The target was a thioredoxin domain-containing protein from the Terrabacteria group, possibly a single domain of it.

Target sequence: MKIIKISALWCPACLITNKAIDKIKEEQNIEVENLDYDFDEDEVKKYNVGTTLPVLIFMDQDKELFRLIGEKNYEEIMKAVGDVK

Starting nanobody, numbered sequentially along the chain: QVQLVESGGGSVQAGGSLRLSCAASGRTSSLISMAWFRQAPGKERENVAVIIIYSGSTYYAESVKGRFTISRDNAKNTVYLQMNSLKPEDTAVYYCAAPVGLGGSYHSGSFERYWGQGTQVTVSS

The predicted pose of the binder on its target:
């Protein structure tokens, strides 16, 4: 399992999610690919990200399983991780 | 409703310098950052620099680090891009952009992004 995190440097909601995902990444030994909404615009386009950040995309190889949109805390992300396992 | 107007573009020899300006008007109290993007003919648009309004923090694409500097004049709602050591590959239309949180709220992470009209920069060898 791999998570694609799409965030922006100007996004306050992204800060809370970033802290939570960094913790879960280490605890669960999960690969997280970070894409910046602005600096990685070409790659971000492929995921059809709307106008709400952050976005966490749960991947199995090259297949999207589901995505979380907007600010997420540790418990919300951990629930989603548990649902994949 | 935010309006962004770029200026300062032009032609310069490789190794030269230019300074771009982006003037913001309208509901400028809603601005949370301002950024410069560029698009060369036949290429995808790319972000080159970002400034966070309230902290003053700046960020750059690797291709321009050490050569470009983004700065802001709070009193004028104006952001600048100082471009030094210009290369032919810097030739592009440069756009100013600014995200605005929806509903005057910072809670959902929802935003709307405003763009200027662009200013042409041409760097000849």
């Amino acid at each position: 399992m791999k998570i694609i995190k799409i965030s922006a440097l100007w996004c306050p909601a992204c800060l809370i999610t970033n802290k939570a995902i960094d913790k879960i990444k280490e605890e669960q030994n999960i690969e997280v690919e970070n894409l910046d909404y602005d600096f990685d615009e070409d790659e971000v386009k492929k995921y059809n990200v709307g106008t709400t950040l952050p976005v966490l995309i749960f991947m199995d190889q090259d297949k999207e399983l589901f995505r979380l949109i907007g600010e997420k805390n540790y418990e919300e992300i951990m629930k989603a991780v548990g649902d994949v396992k | 409703q935010v309006q962004l107007v770029e200026s300062g573009g032009g032609s310069v020899q490789a190794g030269g310098s230019l300074r771009l300006s982006c003037a913001a008007s309208g509901r400028t109290s809603s601005l949370i950052s301002m950024a410069w993007f560029r698009q060369a003919p036949g290429k995808e648009r790319e972000n080159v620099a970002v400034i966070i309004i309230y902290s003053g923090s700046t960020y750059y694409a690797e291709s321009v680090k050490g050569r470009f500097t983004i700065s802001r004049d709070n009193a004028k709602n104006t952001v600048y891009l100082q471009m030094n050591s210009l290369k032919p590959e810097d030739t592009a239309v440069y756009y100013c952009a600014a995200p605005v949180g929806l509903g005057g709220s910072y809670h959902s992470g929802s935003f709307e992004r405003y763009w200027g009209q662009g200013t042409q920069v041409t760097v000849s060898s």

All structures and outcomes here were computed, not measured.

The first variant carried S110T in the binder's CDR3, where S110 formed a hydrogen bond with target T52. It showed about the same predicted affinity as the starting design, which was retained. Threonine kept the hydrogen bond, and its extra methyl group apparently added little.

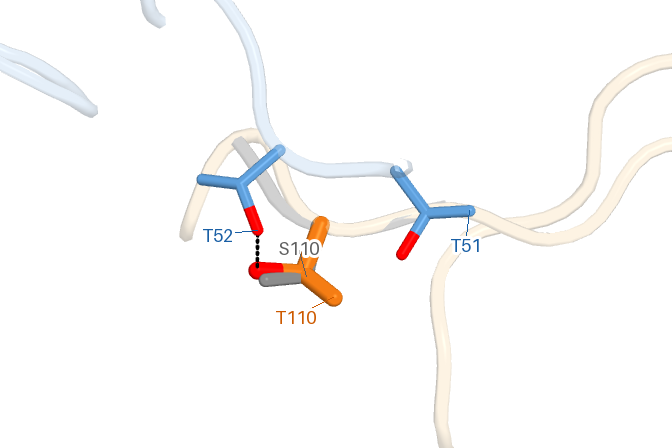
S110T beside target T51 and T52, with the old side chain in gray, the new one in orange and target residues in blue. The close-ups each come from a single predicted structure, whose polar contacts are dashed; the description keeps to bonds found in a majority of the models.

In CDR2, I52E replaced an isoleucine that lay against target L9 and W10. This form was predicted to grip the target far less tightly and could not be placed on it reliably. A carboxylate is costly to strip of water, and these nonpolar neighbors probably offered little compensation.

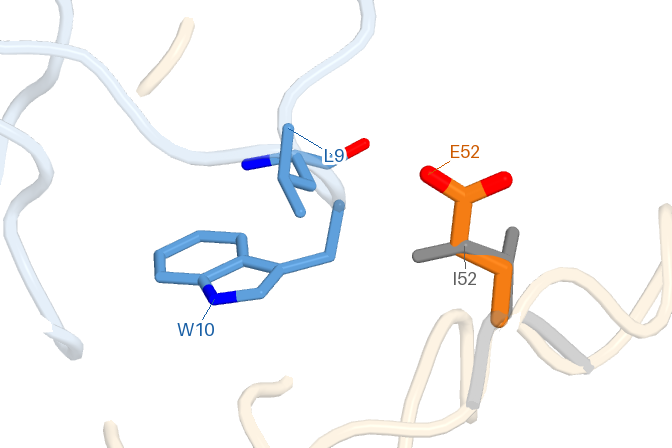
I52E with target L9 and W10.

P99A and R113K were made together in CDR3. P99 touched target W10, while R113 rested against Y37 and formed salt bridges with D38 and E41. The modelled result was a probable impairment, with no dependable binding geometry. Lysine keeps the charge but lacks arginine's flat, multiply hydrogen-bonding tip, a possible explanation that the paired change could not establish.

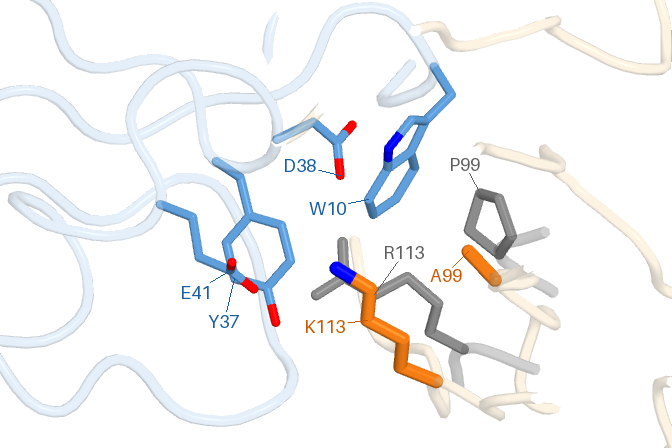
P99A and R113K with target W10, Y37, D38 and E41.

Y59F in CDR2 was combined with P99V. Y59 met target L9 and F39, and P99 met W10. Predicted affinity was roughly level with the starting design, which stayed in place. Both new residues kept those contacts, suggesting that the tyrosine hydroxyl and proline ring were dispensable. Elsewhere, binder F111 gained contact with target T52, while binder I52 lost L9 and R113 lost its salt bridge to E41.

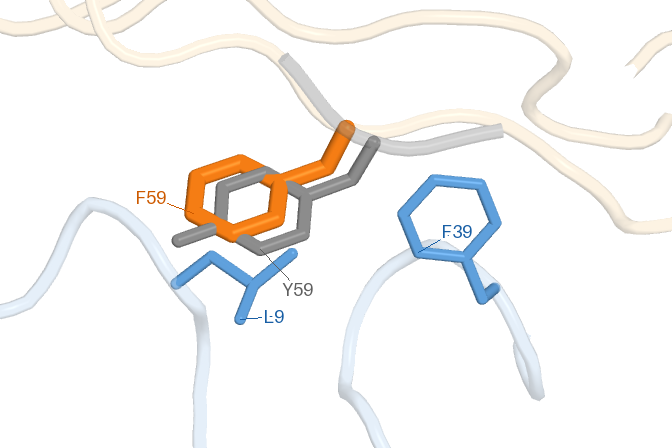
Y59F with target L9 and F39.

Y59V removed the aromatic ring from the same contact with target L9 and F39. The model had this variant holding the target less tightly. Valine still reached both residues, but probably covered them less fully than tyrosine or phenylalanine.

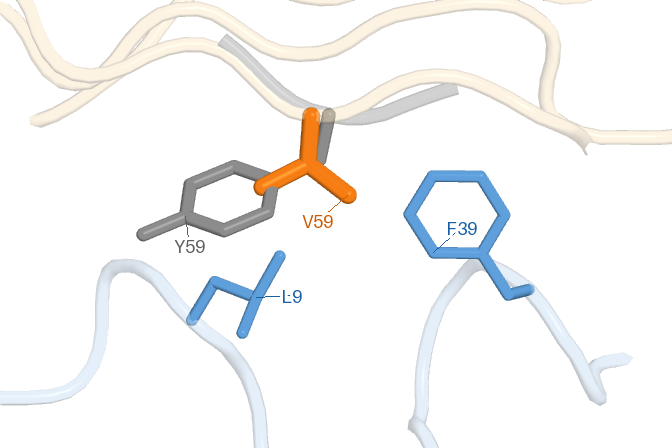
Y59V with target L9 and F39.

The next variant paired V50F in CDR2 with S108H in CDR3. V50 sat against target F39, and S108 only grazed T52, L53, G70 and E71. The pair was computed to impair binding, and the complex became uncertain. Either larger side chain might have crowded the interface.

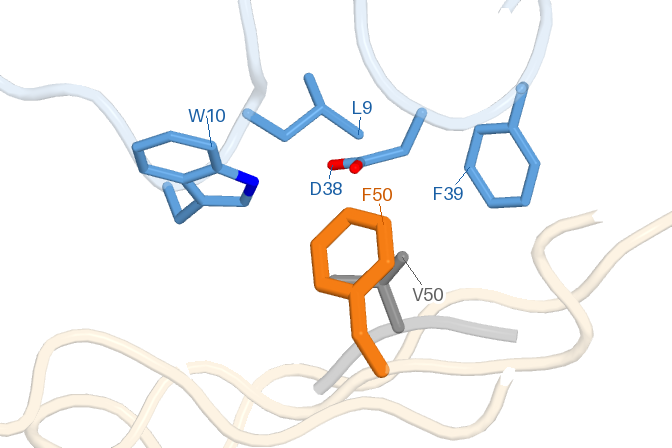
V50F with target L9, W10, D38 and F39.

S33G in CDR1 and P99A in CDR3 shortened two side chains that both contacted target W10. The variant gained predicted affinity and became the best design so far. A99 still met W10, whereas G33 scarcely reached it. Binder F111 added contact with target T52, and R113 lost its bridge to E41. The smaller residues may have let the tryptophan settle more comfortably, although neither substitution was tested alone. The result also made R113K the likelier culprit in the earlier pairing with P99A.

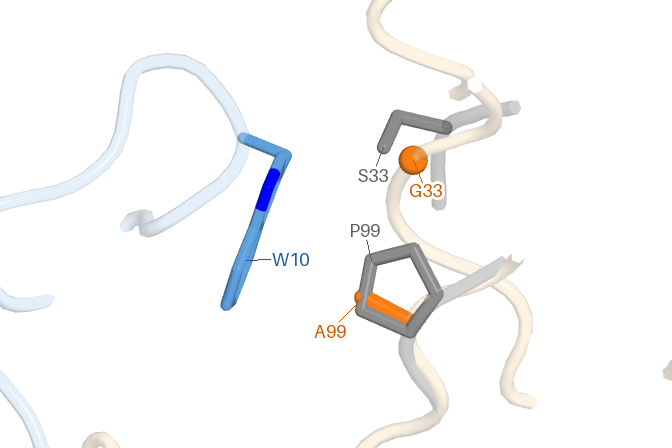
S33G and P99A around target W10.

G109Y added a large side chain to a CDR3 glycine whose backbone was hydrogen-bonded to that of target L53. The predicted grip was far weaker than that of the best design so far. Yet the bond survived, Y109 reached target W10, C11 and P12, and binder H107 gained a backbone hydrogen bond with E71, while F111 lost contact with T52. These contacts did not explain so large a decline; the loop may have needed glycine's conformational freedom.

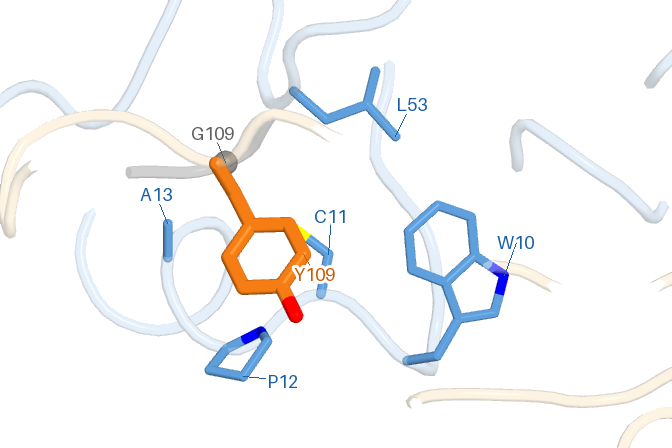
G109Y with target W10, C11, P12, A13 and L53.

R113V removed the arginine that still formed a salt bridge with target D38. The prediction was a severe impairment, with no trustworthy arrangement of the two proteins. Valine is short and uncharged, and probably left D38 without a partner. Together with the lysine variant, this suggested a preference for arginine itself.

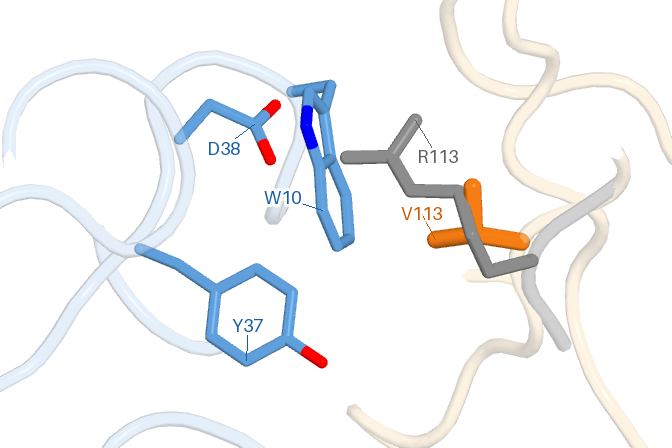
R113V laid onto the earlier design's pose, with target W10, Y37 and D38.

Y106M replaced a CDR3 tyrosine that leaned on target P12. Predicted affinity rose, and the substitution was carried forward. Methionine only brushed P12, and in the framework, binder E44 lost its salt bridge to target K45 while binder R45 came near that same positive charge. The contacts therefore offered no clear reason for the gain.

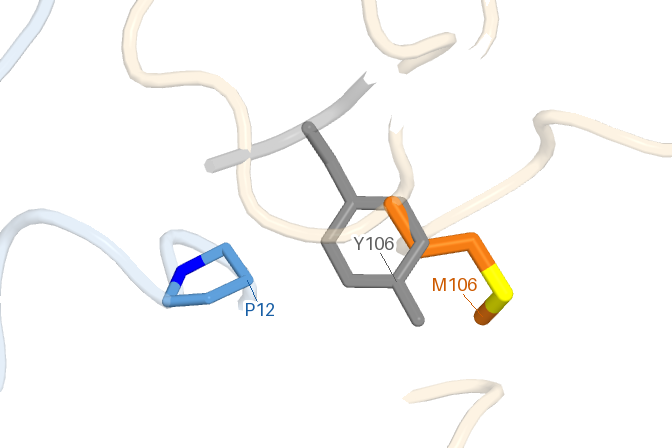
Y106M beside target P12.

F111G deleted a CDR3 ring that contacted target W10, Y37, T51, T52 and L53, at a residue that also made a backbone hydrogen bond with T51. This form was expected to bind far less tightly than the best design so far, and the model found no convincing fit. Glycine presumably left empty the hollow that the ring had filled.

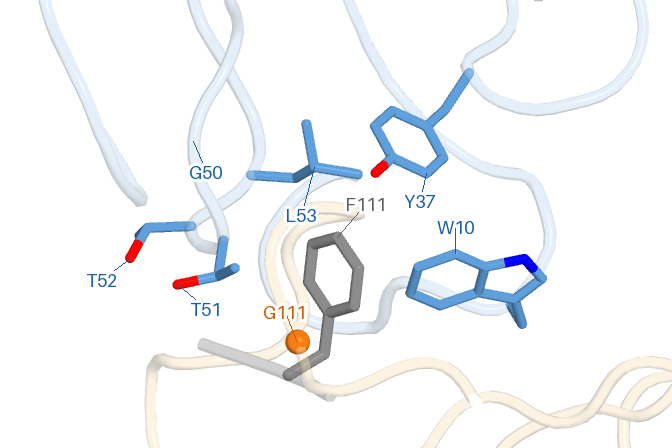
F111G laid onto the earlier design's pose, with target W10, Y37, G50, T51, T52 and L53.

S110Y and F111T together changed the serine bonded to target T52 and the phenylalanine lodged among W10, Y37 and L53. The computed outcome was a large impairment, again without a reliable complex. Threonine was probably too small and polar to replace the ring, though the tyrosine may also have contributed.

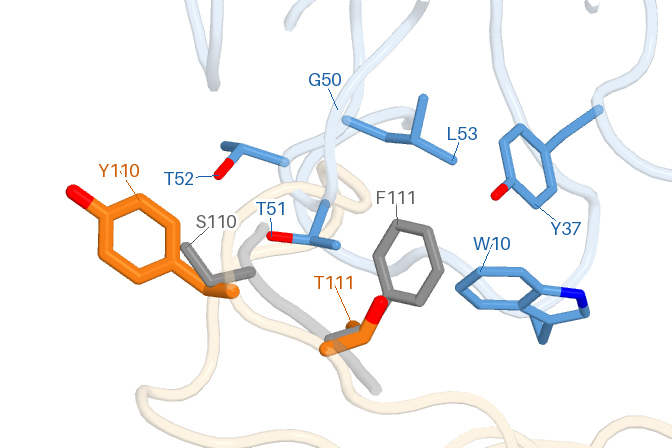
S110Y and F111T laid onto the earlier design's pose, with target W10, Y37, G50, T51, T52 and L53.

I52V trimmed one carbon from the CDR2 side chain facing target L9 and W10. It brought a gain in predicted affinity and was kept. Valine preserved both contacts. Unlike glutamate it left the site nonpolar, and its smaller size may have eased the fit.

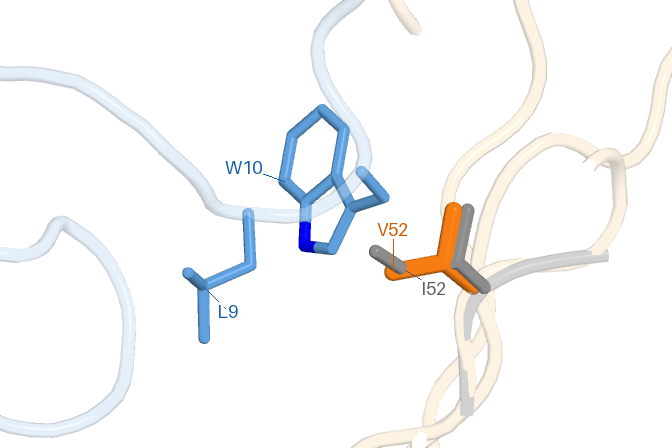
I52V with target L9 and W10.

H107Y and F111H were combined in CDR3. H107 lightly touched target A13 and E71, while F111 occupied its site among W10, Y37, T51, T52 and L53. The modelled grip was much weaker than that of the best design so far, and the binder's placement was unclear. H107Y could have played a part, but every replacement of F111 had now accompanied a large loss. Histidine, although aromatic, was probably too polar and compact for this site.

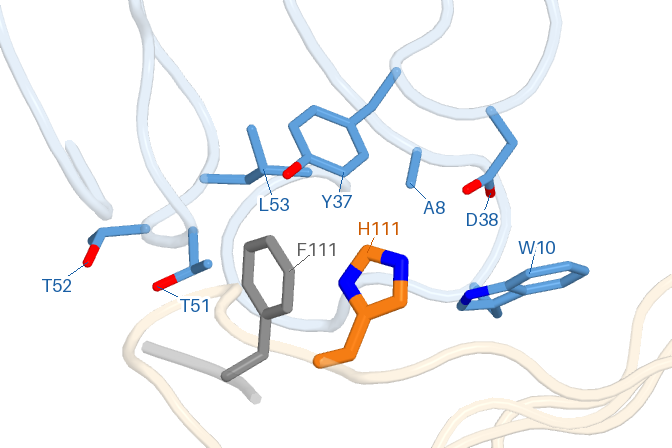
F111H with target A8, W10, Y37, D38, T51, T52 and L53.

I32Y in CDR1 was paired with Y54W in CDR2. I32 contacted target W10, and Y54 contacted P12. The prediction was an improvement, and both substitutions were adopted. Y32 spanned W10 and P12, while W54 met W10, P12 and L15 and hydrogen-bonded to the W10 backbone. The larger aromatic groups probably covered more of this nonpolar patch, although their separate contributions were unknown.

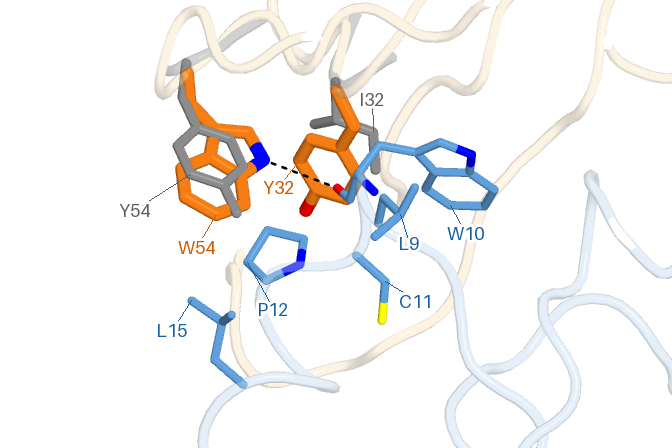
I32Y and Y54W with target L9, W10, C11, P12 and L15.

A99S and S110R altered the alanine against target W10 and the serine bonded to T52. Predicted affinity was about equal to that of the best design so far, which was retained. S99 kept the W10 contact, whereas R110 lost the hydrogen bond and only skimmed T51 and T52. That bond thus appeared dispensable, unless the two changes offset each other.

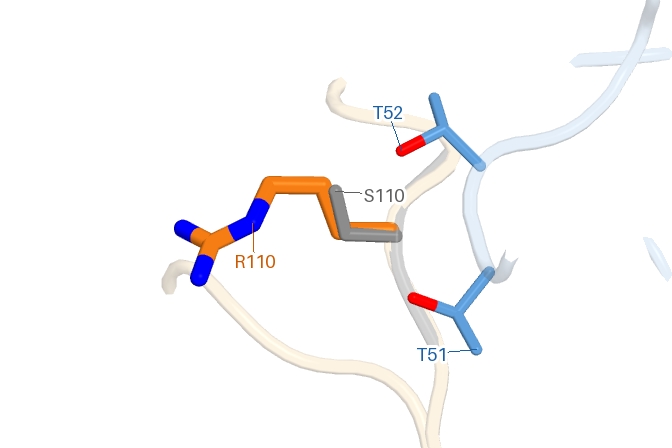
S110R beside target T51 and T52.

The best design overall carried I32Y, S33G, I52V, Y54W, P99A and Y106M. It was predicted to bind far better than the starting nanobody, with a confidently modelled interface.

Final sequence: QVQLVESGGGSVQAGGSLRLSCAASGRTSSLYGMAWFRQAPGKERENVAVIVIWSGSTYYAESVKGRFTISRDNAKNTVYLQMNSLKPEDTAVYYCAAAVGLGGSMHSGSFERYWGQGTQVTVSS

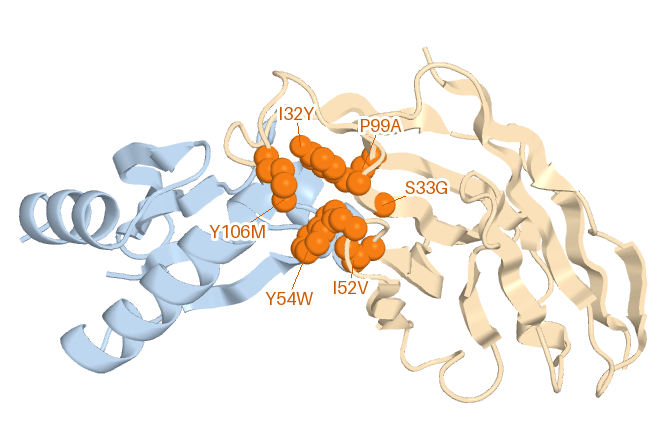
The final complex, with the target in pale blue, the binder in pale orange and side chains that differ from the start as orange spheres.

Overall, the predictions favored a binder that surrounded target W10 with well-fitted, largely nonpolar side chains. Phenylalanine at binder position 111 suited the site formed by W10, Y37 and T51 to L53, with backbone hydrogen bonds from binder residues 109 and 111 securing the loop alongside. Arginine at 113 supplied the partner for target D38. Against target L9, W10 and F39, the favored residues were valines at 50 and 52 and an aromatic ring at 59. Tyrosine at 32 with tryptophan at 54 extended coverage around target P12, and small residues at 33 and 99 were favored as a pair. Methionine was preferred to tyrosine at 106, and in the final model it contacted P12 and made a backbone hydrogen bond with A13. Position 110 was comparatively tolerant.

The predictions argued against a negative charge at 52, a bulky residue at 109, losing the ring at 59 and replacing F111 or R113. Enlarging 50 and 108 together was also disfavored.